Changes to a minibinder against an immunity protein 52 domain

The surface covered by the binder ran from a largely hydrophobic helix, across the exposed edge of a beta strand, to loops mixing nonpolar and charged side chains. It belonged to an immunity protein 52 domain-containing protein from Archangiaceae. The binder, a 79-residue miniprotein, laid its first helix against the target's helix, paired its first strand with the exposed edge, and extended its tail over the loops. All structures and effects on binding here came from a structure prediction model, so they are presumably sensible estimates, but none was measured.

Target sequence: MTTPVLVNVLKAMVLAWDPVFGVVASDELRWALRPERDPRGFAGWLTYVARARGDVPPLPPPVRAEQVEDKGSVMVLAPERLSASNPEHLALGRRVQEALDAKGLLRPVLS

Starting binder: MSRRERRLLALAAELIAEGDDPDDIAIRNFPRRGDRPTVVEIRVAELREALRRGAEAALDLLAHGAIRPVRSPDDQYRR

Predicted structure:
């Protein structure tokens, strides 16, 4: 499908809004990766972290990272849509999420 | 129109052309504006529909749509 198109839409929104964090995911994936009351970000199919938050650590295959000018990095967790119904996708999301959490990159926007 | 807005329109047109599923995907950006963080949220289905209406509707959605304050830490990533 649409991974390259959605990567480019997310990049365009990053340039327009200059966010600290961005994510592309279904609601089902969001709910599967973070408990309802956890204020931290989650590792969605496409995940953007601003450079000001810190550097993105090495991440496991098949995760790829792309720069958005000098603003930050978009992480593409898989070349296909990440689905909450796929156990391999959930395991990948949790691993990426743990790596980003360890660096504080998913800390709540409010804090 | 800015270069970035023109680029967004071209990309969104490709999204319509691909025309496949999933209507529940959301694109969320968390800029810090004012006293509280906000979220800019656009659903893929909303963007497709705005593009069918025209370039002005799509740009309006991308610029001004779906901006909501985050009400509490527990609500930061909720719908």
């Amino acid at each position: 499908m649409t991974t390259p198109v959605l990567v480019n839409v997310l990049k365009a929104m990053v340039l327009a809004w200059d966010p600290v964090f961005g994510v592309v995911a279904s609601d089902e994936l969001r709910w599967a990766l973070r408990p309802e009351r956890d204020p931290r970000g989650f590792a969605g199919w496409l995940t953007y972290v601003a450079r000001a938050r810190g550097d993105v650590p090495p991440l496991p295959p098949p995760v790829r990272a792309e720069q958005v000018e000098d603003k930050g990095s978009v992480m593409v967790l898989a070349p296909e849509r990440l689905s909450a119904s796929n156990p391999e996708h959930l395991a990948l999301g949790r691993r990426v999420q743990e790596a980003l959490d360890a660096k504080g990159l998913l800390r709540p926007v409010l804090s | 129109m800015s270069r970035r807005e023109r680029r967004l329109l071209a990309l969104a047109a490709e999204l319509i052309a691909e025309g496949d599923d999933p209507d529940d995907i959301a694109i969320r950006n968390f800029p810090r504006r004012g006293d509280r963080p906000t979220v800019v949220e656009i659903r893929v289905a909303e963007l497709r529909e705005a593009l069918r209406r025209g370039a002005e509707a799509a740009l309006d959605l991308l610029a001004h749509g779906a901006i909501r304050p985050v009400r509490s830490p527990d609500d930061q990533y909720r719908r």

Each mutant was made from, and compared with, the incumbent, meaning the best design up to that point. Target residues are labelled as such, and all others are the binder's.

The first mutant was I27→G + R32→N + L62→V. On the first strand, I27 had rested against target V9, M13 and V24, while loop residue R32 touched target V20 and helical L62 grazed target W17. Predicted affinity decreased. The mutant could not be placed reliably on the target. Glycine removes a hydrophobic side chain and loosens a strand, a plausible cause, although the other changes may have contributed.

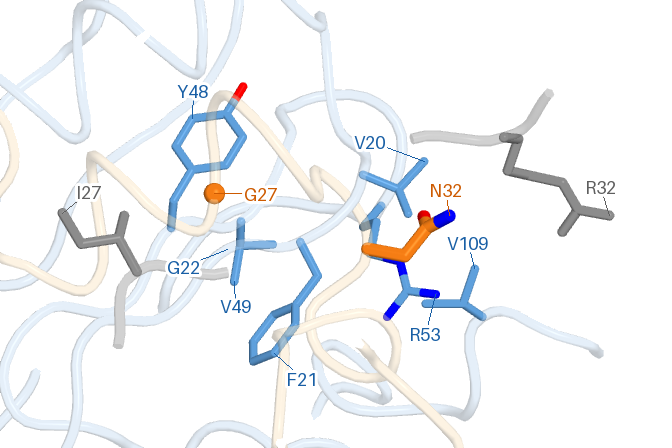
I27→G + R32→N laid onto the earlier pose near target V20, F21 and V109, with old side chains gray, new ones orange and target residues blue. In every panel, a dashed line is a polar contact in that particular model; some don't hold up in repeat predictions, and the text doesn't count them.

E18→Q removed a charge from the first helix, where the glutamate had touched target T2. The calculation had no clear preference, so the starting design stayed. Glutamine reached target M1 and hydrogen bonded to the backbone of target T2, but such bonds may be worth little near a chain end, where water competes for them.

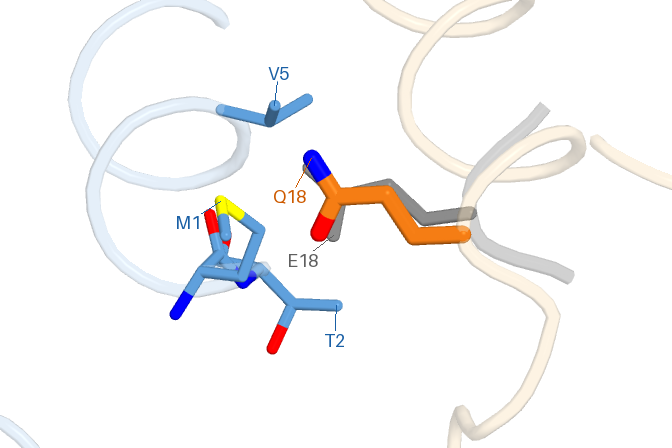
E18→Q beside target M1, T2 and V5.

In the tail, D74→Y replaced an aspartate lying against target R37. Predicted affinity was essentially unchanged. Tyrosine kept that contact and added target P39, a gain perhaps offset by L15 losing target V5.

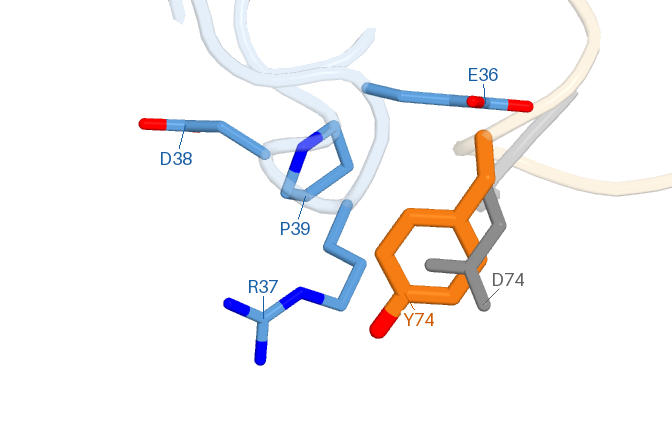
D74→Y with target E36, R37, D38 and P39.

Y77→V shrank a tail residue that had covered target P39, R40 and G41 and made a backbone hydrogen bond to target R30. The mutant came out about level with the incumbent. Valine retained the bond and the contact with target P39, suggesting that the ring's wider reach added little.

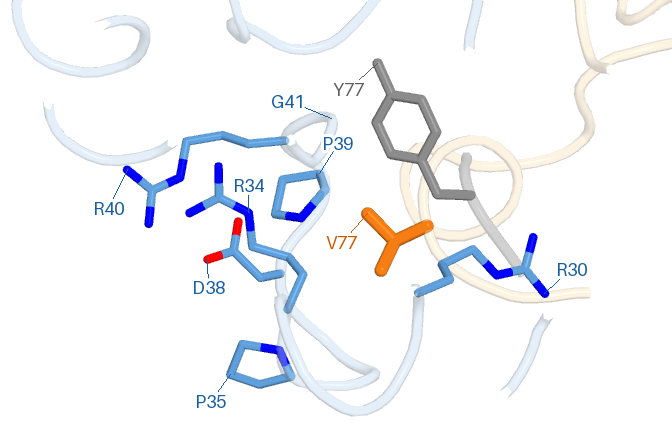
Y77→V near target R30, P39, R40 and G41.

L15→F put a ring on the first helix, where leucine had met target M1 and V5. It was neither favored nor disfavored. Phenylalanine lay against target V5 and L6, apparently trading one hydrophobic contact for a comparable one.

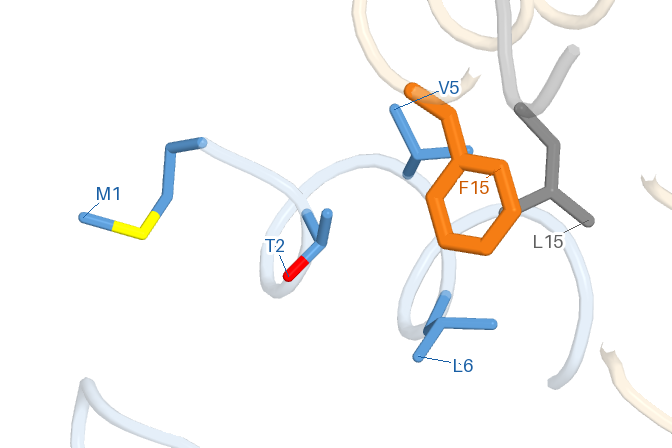
L15→F among target M1, T2, V5 and L6.

L8→I + I27→F altered a helix residue facing target A12 and the strand residue facing target V9, M13 and V24. Predicted affinity held steady, and the starting design remained the incumbent. I8 added target M13 and F27 added target L6 and L10, while I67 lost target W17. The hydrophobic patch seemed to have room for a ring without rewarding it.

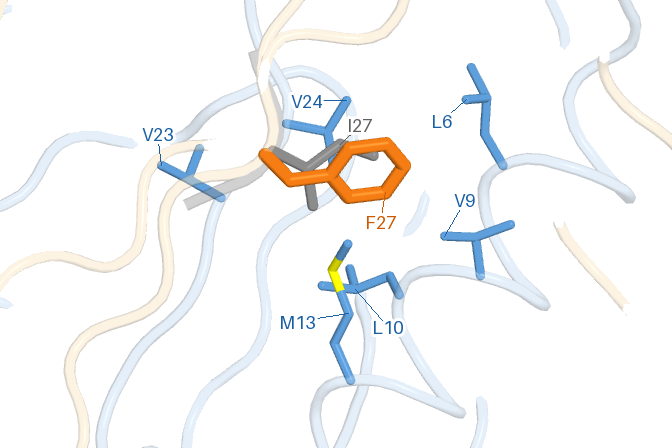
I27→F with target L6, V9, L10, M13 and V24.

Q76→L replaced a tail glutamine that had hydrogen bonded to the backbone of target P39 and touched target V109. Predicted affinity increased, making this mutant the incumbent. Leucine gave up both interactions and settled against target P39 itself. Covering the nonpolar proline ring was probably worth more than an exposed hydrogen bond.

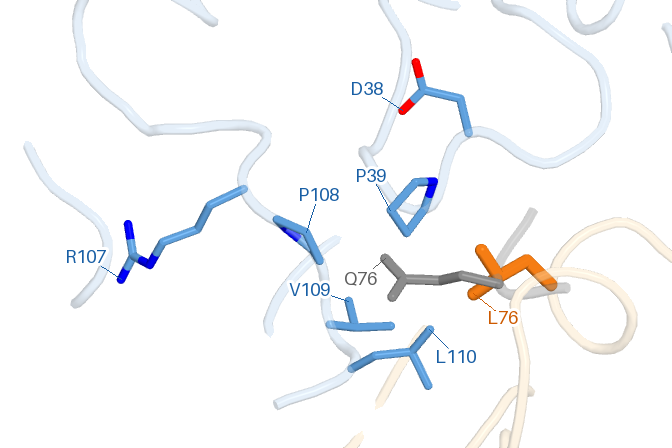
Q76→L near target P39, V109 and L110.

Next came L8→M + F30→Y + R79→D. L8 had touched target A12, and terminal R79 target W31. Strand residue F30 had paired with the backbone of target V20 and F21 while leaning on target F21 and V109. The calculation strongly disfavored the combination. Y30 kept the same partners and M8 added target M13, but D79 only brushed target R30, and V70, L76 and Y77 lost target L110, P39 and F42, respectively. The charge reversal may have unsettled the tail, though the new hydroxyl at position 30 could also have been costly.

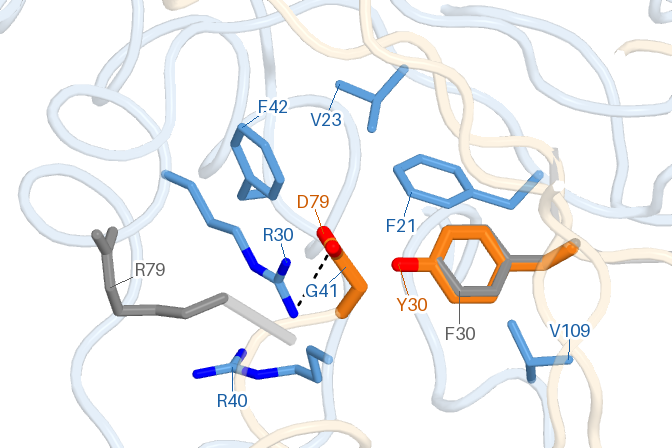
F30→Y + R79→D with target F21, R30, F42 and V109.

On the second strand, V40→T introduced a hydroxyl where valine had contacted target M13 and W17. This change was favored and carried forward. Threonine, similarly branched and well suited to strands, kept only target W17. The contacts did not explain the gain.

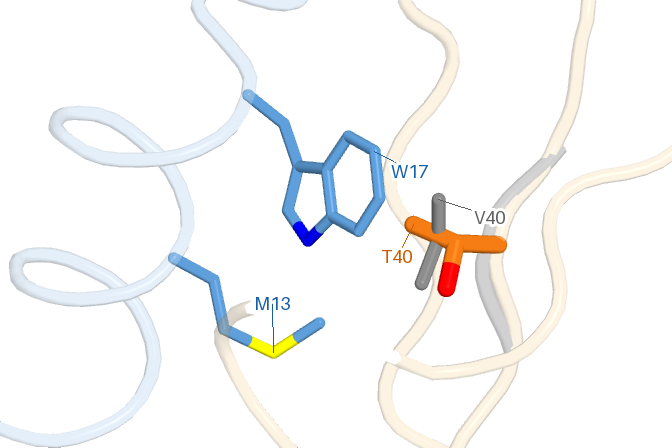
V40→T beside target M13 and W17.

I27→L + R32→N + D74→E spanned strand, loop and tail. In the incumbent, I27 met target M13 and V24, R32 touched target V20 and hydrogen bonded to the backbone of target V109, and D74 formed a salt bridge with target R37. Predicted affinity decreased sharply. L27 and E74 preserved their predecessors' partners, but the shorter N32 lost the hydrogen bond, and P37 also parted from target V109. A weaker hold there was a possible cause, though no change was tested alone.

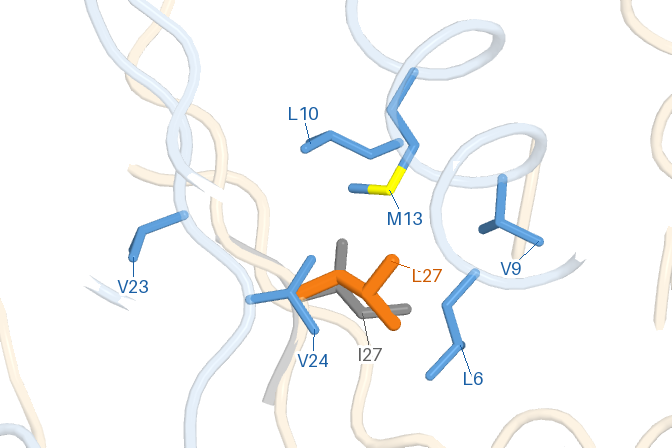
I27→L among target V9, M13 and V24.

G19→N added a side chain just after the first helix, at a position with no consistent target contact. It was heavily disfavored. Asparagine scarcely reached target M1, while R32 and P37 lost target V109 and L62 lost a backbone hydrogen bond to target W17. Glycine may have allowed a turn that positioned distant parts of the binder.

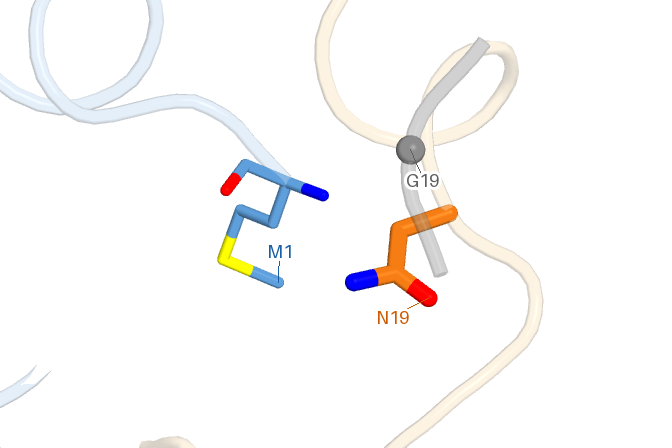
G19→N near target M1.

In the second helix, L47→R replaced a leucine resting on target V9. A large decrease in predicted affinity followed, and no dependable arrangement of the complex emerged. Placing a charge in these hydrophobic surroundings probably disturbed the interface, the binder's own fold, or both.

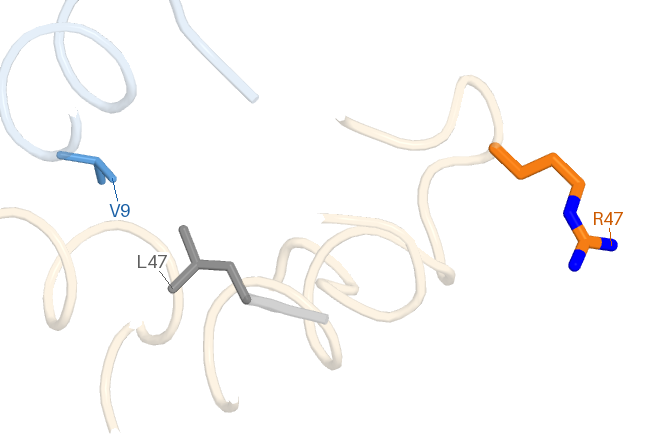
L47→R laid onto the earlier pose beside target V9.

N29→W + V44→F enlarged a strand residue touching target M13 and P19 and a second-helix residue touching target M1. The calculation disfavored the pair. Tryptophan additionally reached target L10, V14, W17, G22 and Y48, and F44 met target L6. However, P31 lost target W17, and R32 and P37 lost target V109. The added bulk may have made its contacts by displacing useful ones.

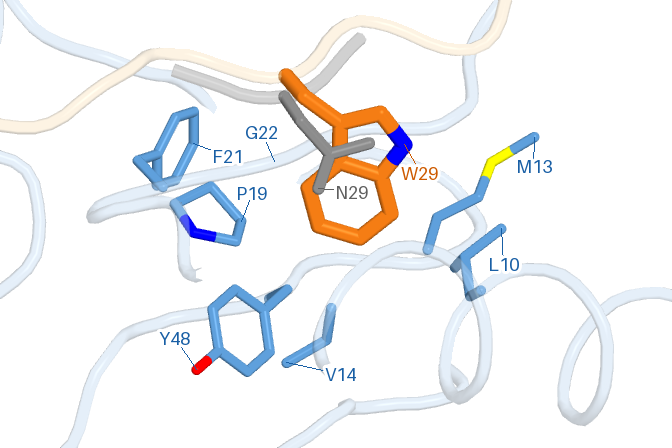
N29→W with target L10, M13, V14, P19 and Y48.

P73→F + Y77→L changed the tail where proline had lain against target R37, P39 and L110, and tyrosine against target R30 and F42. Predicted affinity decreased greatly. F73 moved to target F21, R40, G41 and V109, L77 met target R30 and W31, and D74 switched its salt bridge from target R37 to target R30. V70 lost target L110, and R32 its bond to target V109. The rearrangement suggested that the rigid proline had helped set the tail's path.

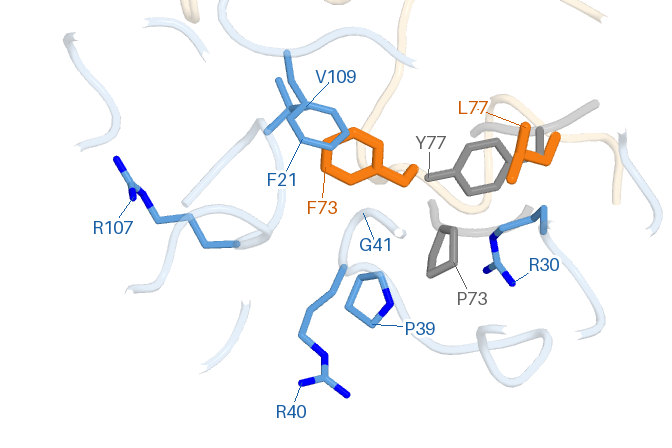
P73→F + Y77→L, with the old binder laid onto the new pose, near target F21, R30, P39 and V109.

In E18→Q + P22→I + P37→V, the glutamate had by then no regular partner, loop residue P22 touched target R81, and second-strand P37 touched target V109 and L110. The calculation favored this mutant, and it became the incumbent. Q18 hydrogen bonded to the backbone of target M1, both Q18 and I22 contacted target T2, and V37 only skimmed the proline's partners. Target R81 gained a backbone hydrogen bond with D21 and a salt bridge with D24. Since E18→Q alone had earlier been neutral, a reshaped loop was an attractive but unproven explanation.

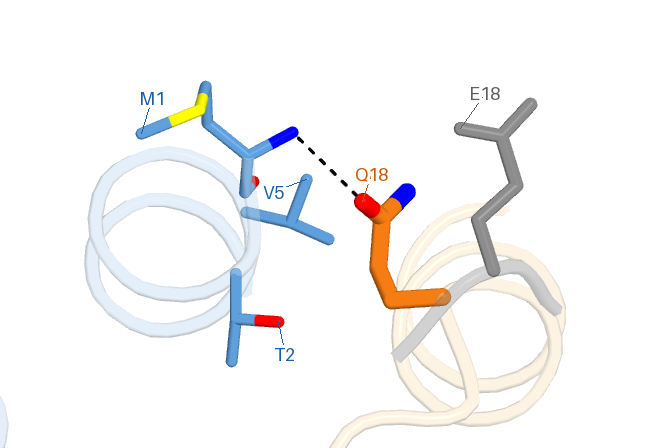
E18→Q with target M1, T2 and V5.

L11→F + R43→K altered a helix contact with target N8 and V9 and a second-strand salt bridge to target D27. The result was a decrease in predicted affinity. F11 added target A12 and K43 kept the bridge, so the contacts offered no clear reason.

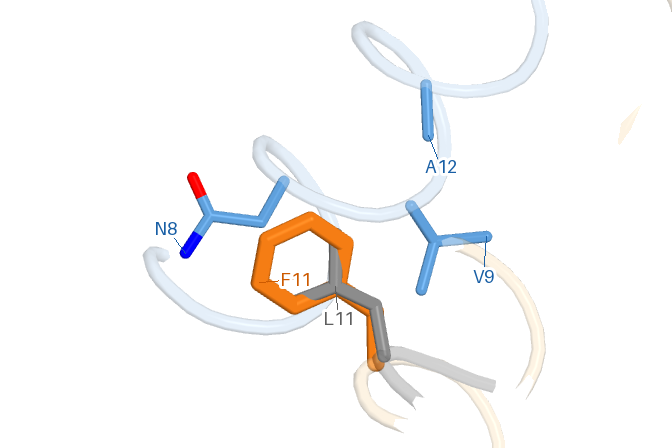
L11→F beside target N8, V9 and A12.

D20→Y + R28→Q involved a loop aspartate with no lasting target contact and a strand arginine that paired with the backbone of target V23 and formed a salt bridge with target D27. This mutant was disfavored. Y20 found no partner, and Q28 kept the backbone pairing without the bridge, making the lost positive charge the likelier cause.

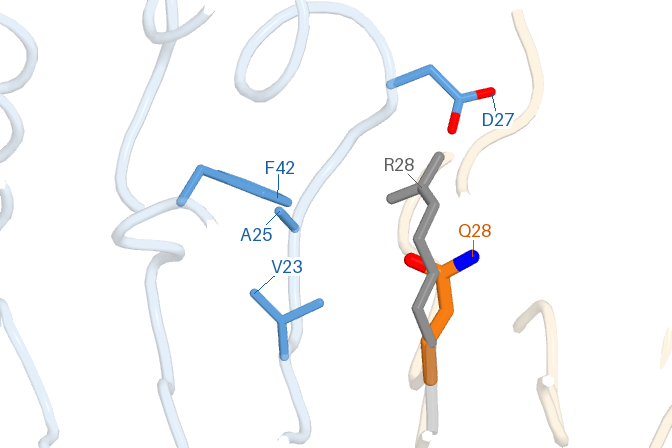
R28→Q near target V23, A25 and D27.

Q18→E + R28→P changed the same arginine, along with the glutamine that held target M1 and T2. Predicted affinity decreased steeply. E18 touched target T2 and V5 without the hydrogen bond. P28 retained a backbone bond to target V23 but lost the salt bridge. Proline has no amide hydrogen and fits strands poorly, which may have added to the cost of those losses.

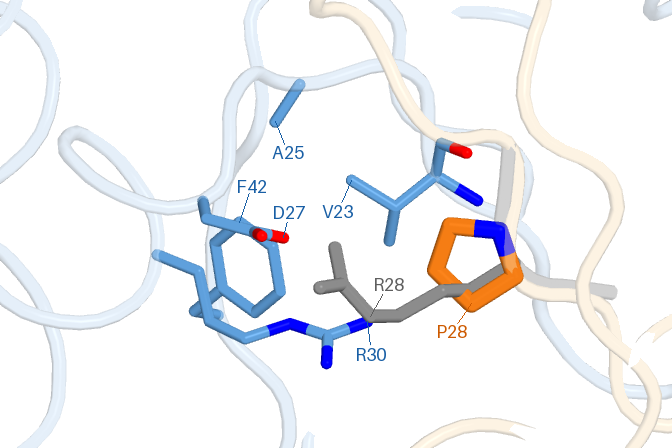
R28→P with target V23, A25 and D27.

R4→L + T40→V replaced a first-helix arginine lying on target A16 and reverted a threonine that no longer made steady target contact. Predicted affinity increased, and both changes were kept. L4 covered target L15 and A16, V40 and I42 regained target M13, and V40 and I67 regained target W17. Better hydrophobic coverage of the target helix was the likely reason. Because threonine had earlier been preferred at position 40, either L4 supplied the gain or that preference depended on the surrounding design.

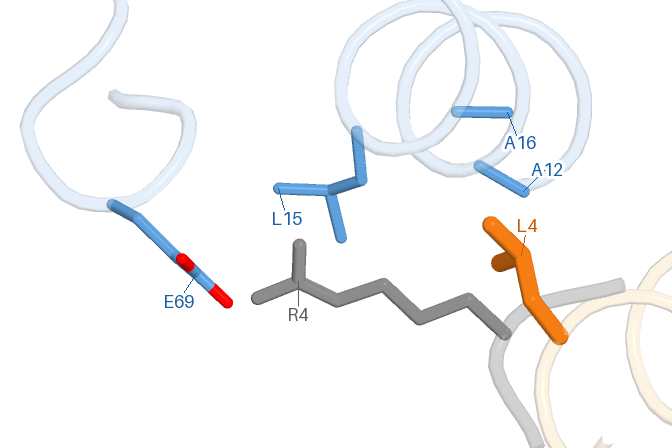
R4→L near target A12, L15 and A16.

That mutant was the best design overall, with predicted affinity far above the start and a confidently modelled interface. It carried R4→L + E18→Q + P22→I + P37→V + Q76→L.

Final binder: MSRLERRLLALAAELIAQGDDIDDIAIRNFPRRGDRVTVVEIRVAELREALRRGAEAALDLLAHGAIRPVRSPDDLYRR

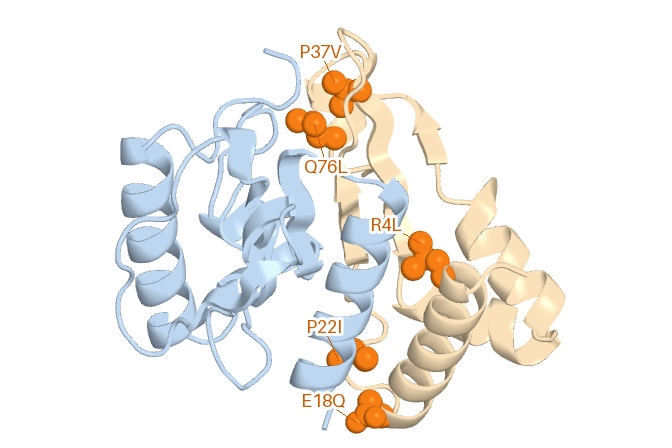
The whole final complex, with the target pale blue, the binder pale orange and side chains that differ from the start as orange spheres.

Overall, the predictions favored a binder whose residues 26 to 30 paired with the target's strand edge, with a sizeable hydrophobic side chain at 27, phenylalanine at 30, and arginines at 28 and 43 facing target D27. Along the target helix they favored leucines at 4, 8, 11 and 15, with compact, uncharged side chains at 40, 42 and 67 over target M13 and W17. At the loops they favored leucine at 76 on target P39, an arginine at 32 reaching the backbone of target V109, and aspartate at 24 near target R81. Positions 15, 18, 74 and 77 tolerated the single changes tried.

The clearest things to avoid were asparagine in place of G19 and arginine in place of L47. With less certainty, since they came in combinations, the calculation also disfavored glycine or proline in the pairing strand, great bulk at 29, loss of P73 and an acidic residue at 79. Additional contacts alone were a poor guide to predicted affinity.